# Antibody Fv variants against an Actinomycetes Trm112 family protein

The binder, an antibody Fv, covered a surface made mostly of loops on a Trm112 family protein from Actinomycetes. Proline, valine and leucine side chains offered nonpolar contact there, alongside a charged arginine, glutamate and aspartate. All structures and effects on binding described here were computed, so they are plausible estimates rather than measurements.

Target sequence: MTTPDLGAGDAQWVRDALRCPVTRTPLREGTGPDGEPELHNTSPDEPLAYPVRNGVPVLLPDEARPLG

Starting design: VH: EVQLVESGGGLVQPGGSLRLSCAASGFTFRRYLMNWVRQAPGKGLEWVGEIDTKAAGGTTHYAESVKGRFTISRDDSKNSLYLQMNSLKTEDTAVYYCARTQFYPSAKGGMVDVFDPWGQGTTVTVSS VL: DIVMTQTPLSLSVTPGQPASISCKSSQSLVLGAGGTGLNWVLQKPGQSPQRLIYEASTRASGVPDRFSGSGSGTDFTLKISRVEAEDVGVYYCMQAYDFPTFGQGTKLEIK

This is the structural model for those sequences.
Amino acid sequence: MTTPDLGAGDAQWVRDALRCPVTRTPLREGTGPDGEPELHNTSPDEPLAYPVRNGVPVLLPDEARPLG
Amino acid sequence: EVQLVESGGGLVQPGGSLRLSCAASGFTFRRYLMNWVRQAPGKGLEWVGEIDTKAAGGTTHYAESVKGRFTISRDDSKNSLYLQMNSLKTEDTAVYYCARTQFYPSAKGGMVDVFDPWGQGTTVTVSS
Amino acid sequence: DIVMTQTPLSLSVTPGQPASISCKSSQSLVLGAGGTGLNWVLQKPGQSPQRLIYEASTRASGVPDRFSGSGSGTDFTLKISRVEAEDVGVYYCMQAYDFPTFGQGTKLEIK
Repeated sequence: MTTPDLGAGDAQWVRDALRCPVTRTPLREGTGPDGEPELHNTSPDEPLAYPVRNGVPVLLPDEARPLG
Repeated sequence: EVQLVESGGGLVQPGGSLRLSCAASGFTFRRYLMNWVRQAPGKGLEWVGEIDTKAAGGTTHYAESVKGRFTISRDDSKNSLYLQMNSLKTEDTAVYYCARTQFYPSAKGGMVDVFDPWGQGTTVTVSS
Repeated sequence: DIVMTQTPLSLSVTPGQPASISCKSSQSLVLGAGGTGLNWVLQKPGQSPQRLIYEASTRASGVPDRFSGSGSGTDFTLKISRVEAEDVGVYYCMQAYDFPTFGQGTKLEIK
């Protein structure tokens, strides 16, 4: 499997595909400790969860909760 | 309070080198993409380059005008961003700002990149 | 690089009168989710740049409602409904679609 070479790397239009703003890994739907919806990155090195508030993802690095 | 403070500017001859620092506080520095932006005297703003988080590979990108001469680095243990400037030219004379890329929610869903905050700037003068 | 073109480059306004600044990009700034990678930045005299408007039309916190942004795709406008003395400075549009580039800036002065 080959990684696309976009030449631009971390440009905003690349990140707009629901990627973790910290790790650039894909985001997956998940559930937090209280049963609330979250988005979880797929990073093996820095697993993070982001809140979803009123149906809106909060992809702010300081709002992220460590998953482990 | 979120703050960025640049330092290390000064007078340098063409062909010389200079290293700028940006000290960050009030946020989790290691989690943010960071930028350098410059402003030549009496001129507009010009993006210089960026460095991503270490977790995303620490990838750097540069404006064509500085590529191969400038190197951006970071030290997350010191909450610090750096700009190493080599082979300086008179056209590199500018005020240099660091800026954090913050992610704001879009009304359309997703996030948009915003420089927030900017530092106060440090002045580099390249003159014979 | 995406070229950002501002007009006018200089603007002299009587206090209380409106001001309008145009910004055009060399390509569309529409992001994949439908947002817009266009921001406005203000640099007041002797100060560093500060955020003003993001995503073409959303005011940053603390920005008075006399400032408004509009536009989509490639054509954008910043308006000040009634210019005040504190609005003096240089206004930049910048794209955040790709690696950032700025317009030339529009210097706003009071006459």

Residues are numbered sequentially along each chain, not by an antibody scheme. At the start, the heavy chain made all the steady contacts. CDR-H1 met target Val22, Glu46, Pro61, Asp62 and Ala64. CDR-H2 lay along target Val22, Thr23 and Arg24 and reached Glu46, while CDR-H3 rested against target Pro21, Leu59 and Pro61. Each variant was made from the current lead, initially this starting design, and compared with it.

## Heavy-chain D52T

D52T replaced heavy-chain Asp52 in CDR-H2, which formed a salt bridge with target Arg24. In short, the mutation pushed predicted binding downward, and it was dropped.

The variant could not be placed reliably on the target, so its contacts were unknown. Threonine can form hydrogen bonds but has no charge, which made loss of the pairing with arginine the likely cause.

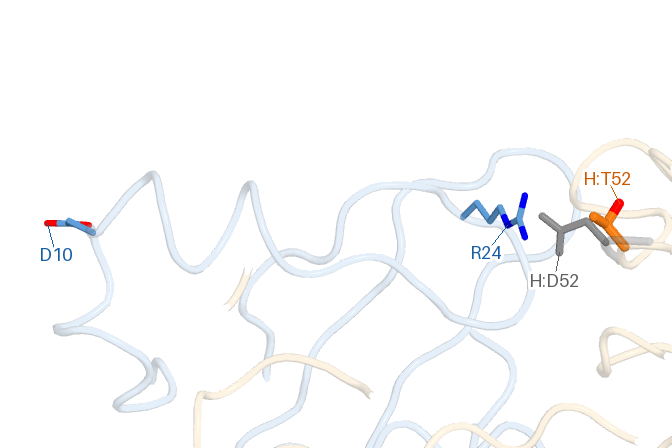
Heavy-chain D52T is shown with target Asp10 and Arg24, with the old side chain in gray, the new one in orange and target residues in blue. Only one of the repeated predictions is pictured each time, with dashes for its possible hydrogen bonds; only those that persist from model to model count as bonds in the text.

## Heavy-chain T53L and A55Q

These mutations enlarged two CDR-H2 residues. Heavy-chain Thr53 lay against target Val22 and hydrogen-bonded to its backbone, while heavy-chain Ala55 touched target Thr23 and Glu46. Built from the current lead, the variant was predicted to be the weaker binder and was set aside.

No dependable binding geometry emerged. Leucine lacks threonine's hydroxyl, and either larger side chain might have crowded the target, but their effects could not be separated.

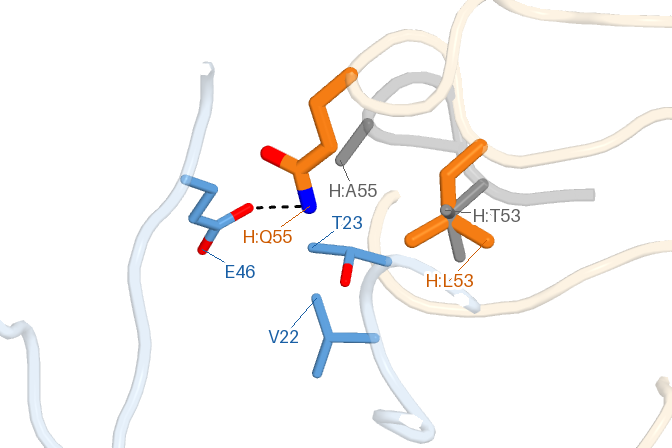
Heavy-chain T53L and A55Q are shown with target Val22, Thr23 and Glu46.

## Heavy-chain F103W

F103W enlarged the aromatic side chain of heavy-chain Phe103 in CDR-H3, which rested on target Pro21 and Pro61. In the prediction, the mutant looked like a wash, and the current lead stayed.

The binder shifted, with the tryptophan contacting target Pro21 but no longer Pro61. Aromatic faces pair well with proline rings, and either side chain apparently served here.

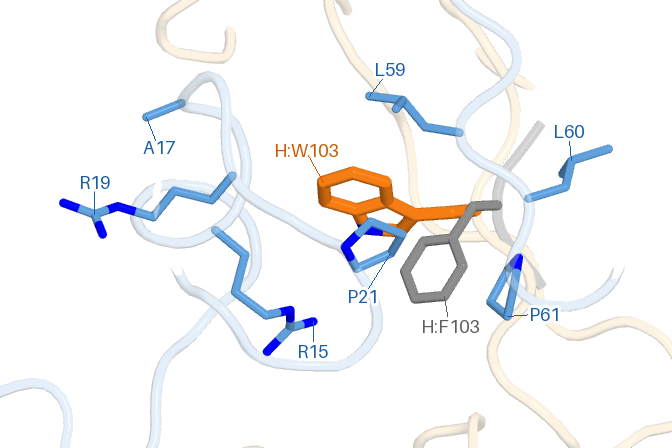
Heavy-chain F103W is shown with target residues including Pro21, Leu59 and Pro61.

## Heavy-chain Y32G and light-chain F99Y

Y32G removed the side chain of heavy-chain Tyr32 in CDR-H1, which lay against target Pro61 and Asp62 and hydrogen-bonded to the latter. F99Y added a hydroxyl to light-chain Phe99 in CDR-L3, which had no lasting target contact. The main point was that the pair weakened the modelled interaction, so neither was kept.

The variant's position on the target was uncertain. Losing the tyrosine's ring and hydroxyl seemed the likelier cause, although the light-chain mutation could have contributed.

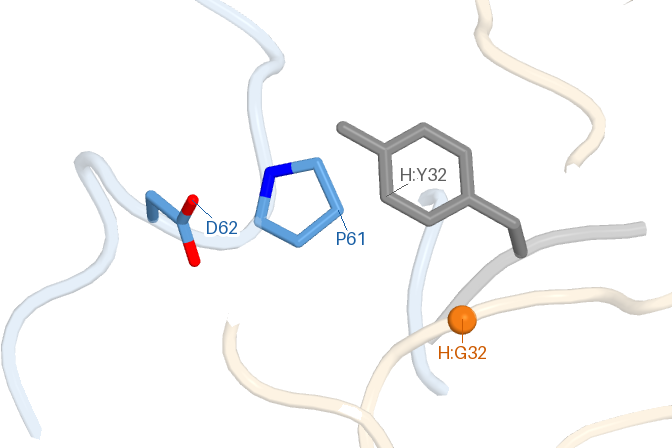
Heavy-chain Y32G is shown with target Pro61 and Asp62.

## Heavy-chain T53F and light-chain A96S

T53F put a ring in place of heavy-chain Thr53, the hydrogen-bond partner of the target Val22 backbone. A96S changed light-chain Ala96, a CDR-L3 residue without steady target contact. With both mutations, the computed complex seemed more loosely bound, and the current lead was retained.

There was no trustworthy placement from which to read contacts. Like leucine, phenylalanine added bulk and removed the hydroxyl, suggesting that this position suited a small polar residue. Neither replacement was tested alone, however.

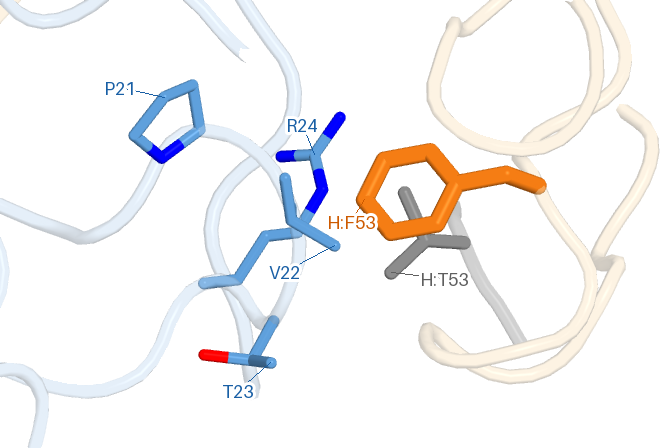
Heavy-chain T53F is shown with target Pro21, Val22, Thr23 and Arg24.

## Heavy-chain D113A

D113A removed the negative charge of heavy-chain Asp113, a CDR-H3 residue that made no consistent contact with the target. As for binding, the variant was predicted to hold the target more tightly, and it became the current lead.

The alanine made no steady contact either, but the binder settled differently. Heavy-chain Phe103 gained contact with target Arg24 and left target Pro61, while heavy-chain Ala56 lost its contact with that arginine. The benefit was probably indirect, perhaps arising from a change in the shape or charge of CDR-H3.

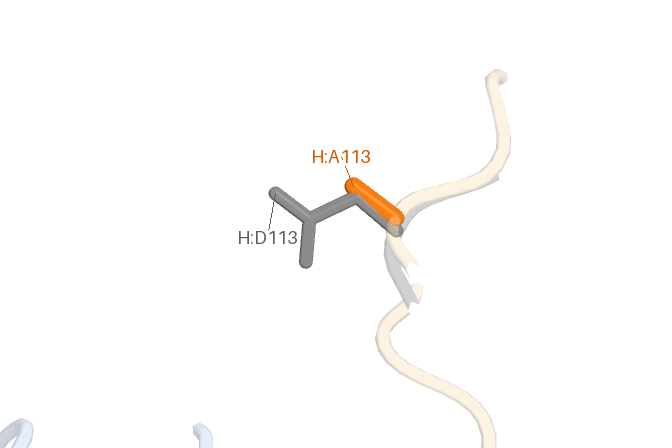
Heavy-chain D113A is shown with the old binder overlaid on the new pose and no target residue near enough to draw.

## Heavy-chain G110S

G110S gave a side chain to heavy-chain Gly110 in CDR-H3, which only grazed target Ala17 and Leu18. Put simply, it pushed predicted binding upward, and it joined D113A in the current lead.

The binder moved, and the serine brushed target Pro4, Asp5 and Leu6. Such faint contacts did not explain the gain. Serine allows fewer backbone conformations than glycine and may have steadied the loop.

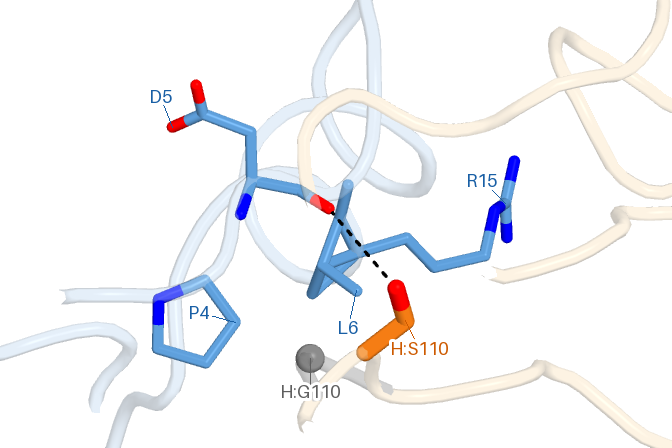
Heavy-chain G110S is shown with target Pro4, Asp5, Leu6 and Arg15, with the old binder overlaid on the new pose.

## Heavy-chain F27I

F27I exchanged the ring of heavy-chain Phe27 in CDR-H1, which lightly touched target Asp62, for a branched side chain. Compared with the current lead it came from, this variant was the weaker predicted binder and was not kept.

Isoleucine made the same marginal contact, although the binder shifted. The contacts gave no clear reason for the loss, but the ring may have supported the shape of CDR-H1.

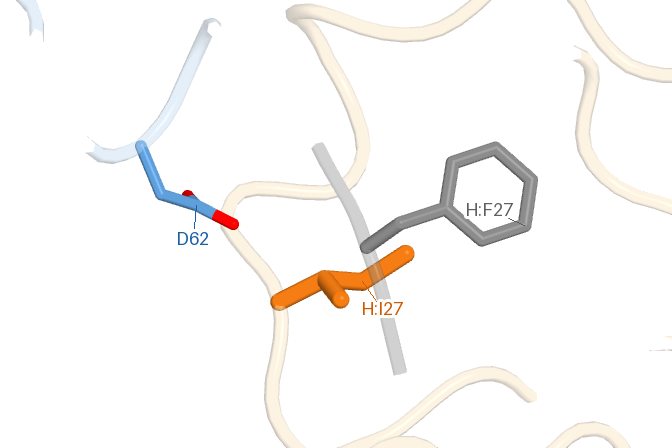
Heavy-chain F27I is shown with target Asp62.

## Heavy-chain A55R

A55R placed a long, positive side chain at heavy-chain Ala55, which in the current lead sat against target Glu46. In the prediction, the mutant looked like a large step backward, and it was discarded.

The arginine touched target Thr23 and formed salt bridges with target Asp45 and Glu46. The binder moved, bringing heavy-chain Met111 against target Arg19. However, heavy-chain Arg30 lost its salt bridge to target Glu46, and heavy-chain Arg31 and Thr53 lost their hydrogen bonds to the backbones of target Ala64 and Val22, respectively. The new arginine probably competed for an acid that was already paired, while its bulk displaced useful contacts. The earlier loss with the variant containing A55Q was also consistent with limited room here.

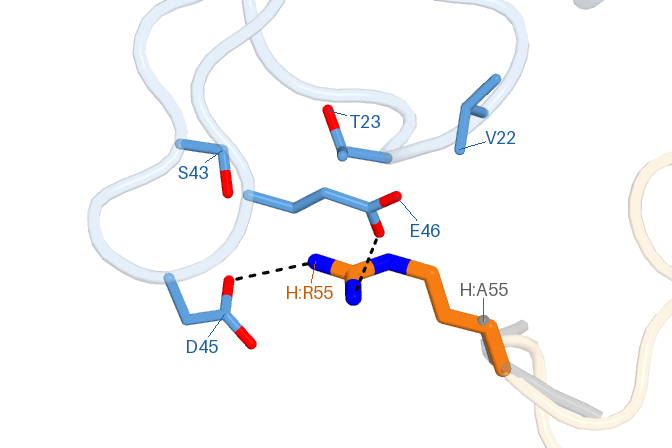
Heavy-chain A55R is shown with target Val22, Thr23, Ser43, Asp45 and Glu46, with the old binder overlaid on the new pose.

## Heavy-chain P105V and A113P

This pair removed one proline from CDR-H3 and introduced another. Heavy-chain Pro105 just reached target Pro57, and heavy-chain Ala113 had no steady target contact. The key result was a stronger modelled interaction, and both mutations entered the current lead alongside G110S.

Heavy-chain Val105 nestled against target Val56, Pro57 and Leu59, while heavy-chain Pro113 still lacked a steady partner. As the binder adjusted, heavy-chain Ala56 regained target Arg24, heavy-chain Ala55 left target Glu46, and heavy-chain Arg31 lost its hydrogen bond to the target Ala64 backbone. Valine's fit to a nonpolar patch was a plausible explanation, but the new proline may also have shaped the loop, so neither mutation could take sole credit.

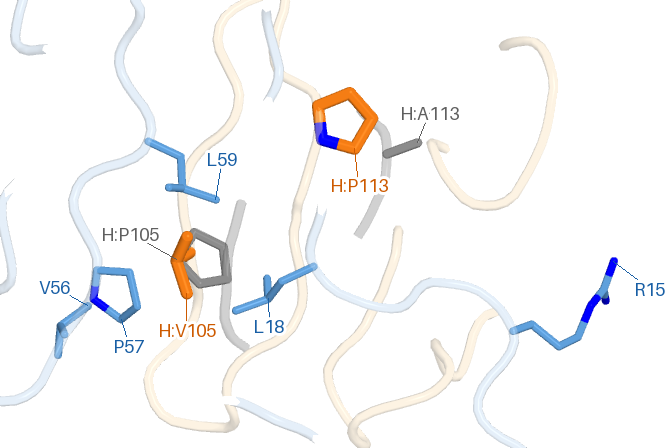
Heavy-chain P105V and A113P are shown with target Arg15, Leu18, Val56, Pro57 and Leu59.

## Heavy-chain R30K and A56Y

R30K changed heavy-chain Arg30 in CDR-H1, a salt-bridge partner of target Glu46. A56Y enlarged heavy-chain Ala56 in CDR-H2, which lay against target Thr23 and Arg24. With these mutations, the predicted complex seemed more loosely bound, and neither was carried forward.

The binder shifted, the lysine found no steady contact, and the tyrosine touched the same residues as the alanine had. Lysine kept the charge but perhaps lacked arginine's reach and hydrogen-bonding geometry. The tyrosine's bulk could also have played a part.

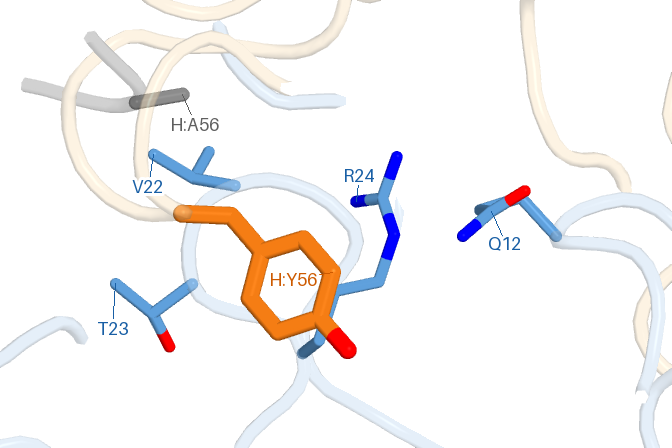
Heavy-chain A56Y is shown with target Gln12, Val22, Thr23 and Arg24.

## Heavy-chain A107N

A107N introduced a polar amide at heavy-chain Ala107 in CDR-H3, which had no lasting contact with the target. As for its effect, the variant was predicted to bind about as well as the current lead, which stayed in place.

Asparagine found no steady target partner either, which probably explained why the exchange mattered little.

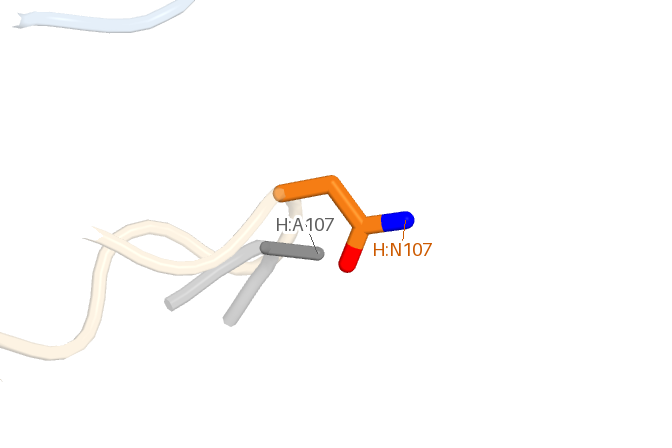
Heavy-chain A107N is shown with no target residue near enough to draw.

## Heavy-chain R100Y

R100Y replaced heavy-chain Arg100, which sat at the base of CDR-H3 without steady target contact. Overall, the mutation pushed computed binding downward, and arginine was retained.

The tyrosine did not engage the target either. The binder shifted and heavy-chain Arg31 recovered its hydrogen bond to the target Ala64 backbone, so the contacts did not account for the loss. The original arginine may have helped organize the binder's own loops.

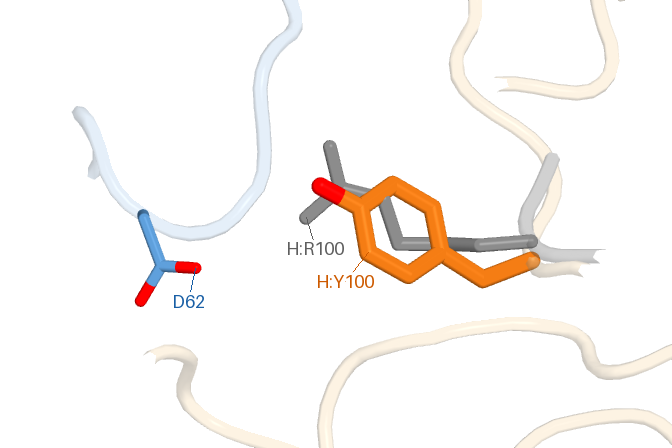
Heavy-chain R100Y is shown with target Asp62.

## Heavy-chain F103W in a different CDR-H3 background

F103W was made again, now with heavy-chain Phe103 resting on target Pro21 and Arg24. Built from the current lead, the variant was predicted to be neither clearly stronger nor weaker, and phenylalanine stayed.

Tryptophan kept the contact with target Pro21 but not Arg24. In both backgrounds, an aromatic ring against that proline seemed to matter more than the ring's size or its other partner.

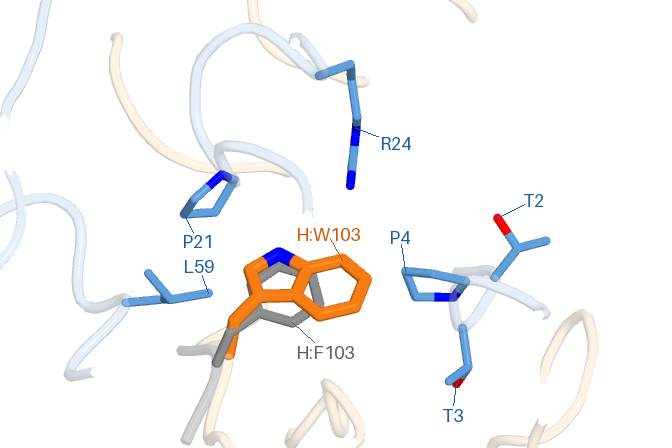
Heavy-chain F103W is shown with target residues including Pro21, Arg24 and Leu59.

## Heavy-chain Y32R

Y32R put a positive charge at heavy-chain Tyr32, which lay against target Pro61 and Asp62 and hydrogen-bonded to both the backbone and side chain of that aspartate. As modelled, the mutant looked like a step backward and was not adopted.

The arginine touched target Pro61 but formed neither hydrogen bonds nor a salt bridge with target Asp62. Heavy-chain Tyr104 also lost contact with target Leu60. Together with the variant containing Y32G, this suggested that the site favored tyrosine's shape and hydrogen bonding, which an opposite charge did not replace.

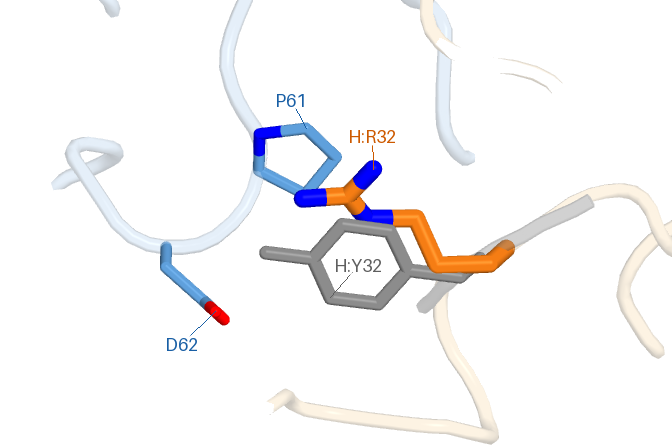
Heavy-chain Y32R is shown with target Pro61 and Asp62.

## The resulting design

The best design overall carried heavy-chain P105V, G110S and D113P, the last reached by way of alanine. It was predicted to bind far better than the starting design, and its interface was modelled with confidence.

Final design: VH: EVQLVESGGGLVQPGGSLRLSCAASGFTFRRYLMNWVRQAPGKGLEWVGEIDTKAAGGTTHYAESVKGRFTISRDDSKNSLYLQMNSLKTEDTAVYYCARTQFYVSAKGSMVPVFDPWGQGTTVTVSS VL: DIVMTQTPLSLSVTPGQPASISCKSSQSLVLGAGGTGLNWVLQKPGQSPQRLIYEASTRASGVPDRFSGSGSGTDFTLKISRVEAEDVGVYYCMQAYDFPTFGQGTKLEIK

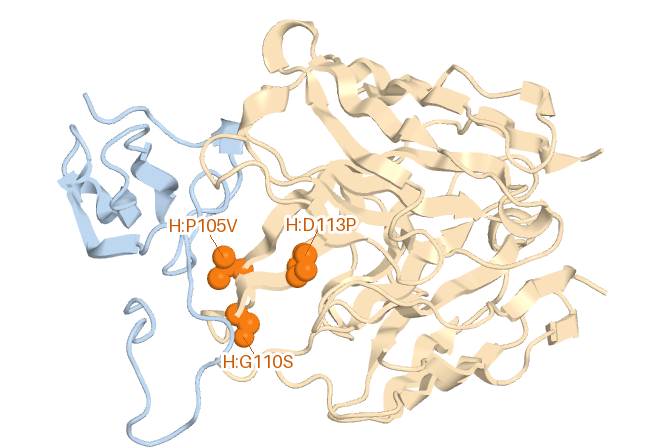
The whole final complex is shown with the target in pale blue, the binder in pale orange and the side chains that differ from the start as orange spheres.

## What the predictions favored against this target

In CDR-H1, the predictions favored precisely placed polar groups. Heavy-chain Arg30 and Arg31 paired with target Glu46, heavy-chain Thr28 and Tyr32 hydrogen-bonded to target Asp62, and the tyrosine also covered target Pro61. In CDR-H2, they favored an acid at heavy-chain position 52 opposite target Arg24. Small residues seemed best along target Val22 to Arg24, with threonine at heavy-chain position 53 and alanine at 55 and 56, though much of that evidence came from paired mutations.

CDR-H3 supplied mostly nonpolar contact. Either phenylalanine or tryptophan suited heavy-chain position 103 against target Pro21, and the best design placed heavy-chain Val105 on target Val56, Pro57 and Leu59. Heavy-chain Gln102 and Tyr104 covered target Leu60, and heavy-chain Met111 met target Leu18, Arg19 and Leu59, although those binder positions were never varied. Serine at heavy-chain position 110 and an uncharged residue at 113 were favored despite little or no direct contact.

The predictions argued against adding bulk in CDR-H2, above all arginine at heavy-chain position 55, and against trading established hydrogen bonds for a new charge near a target acid. They also favored keeping heavy-chain Phe27 and Arg100, which appeared to matter even with little or no contact of their own.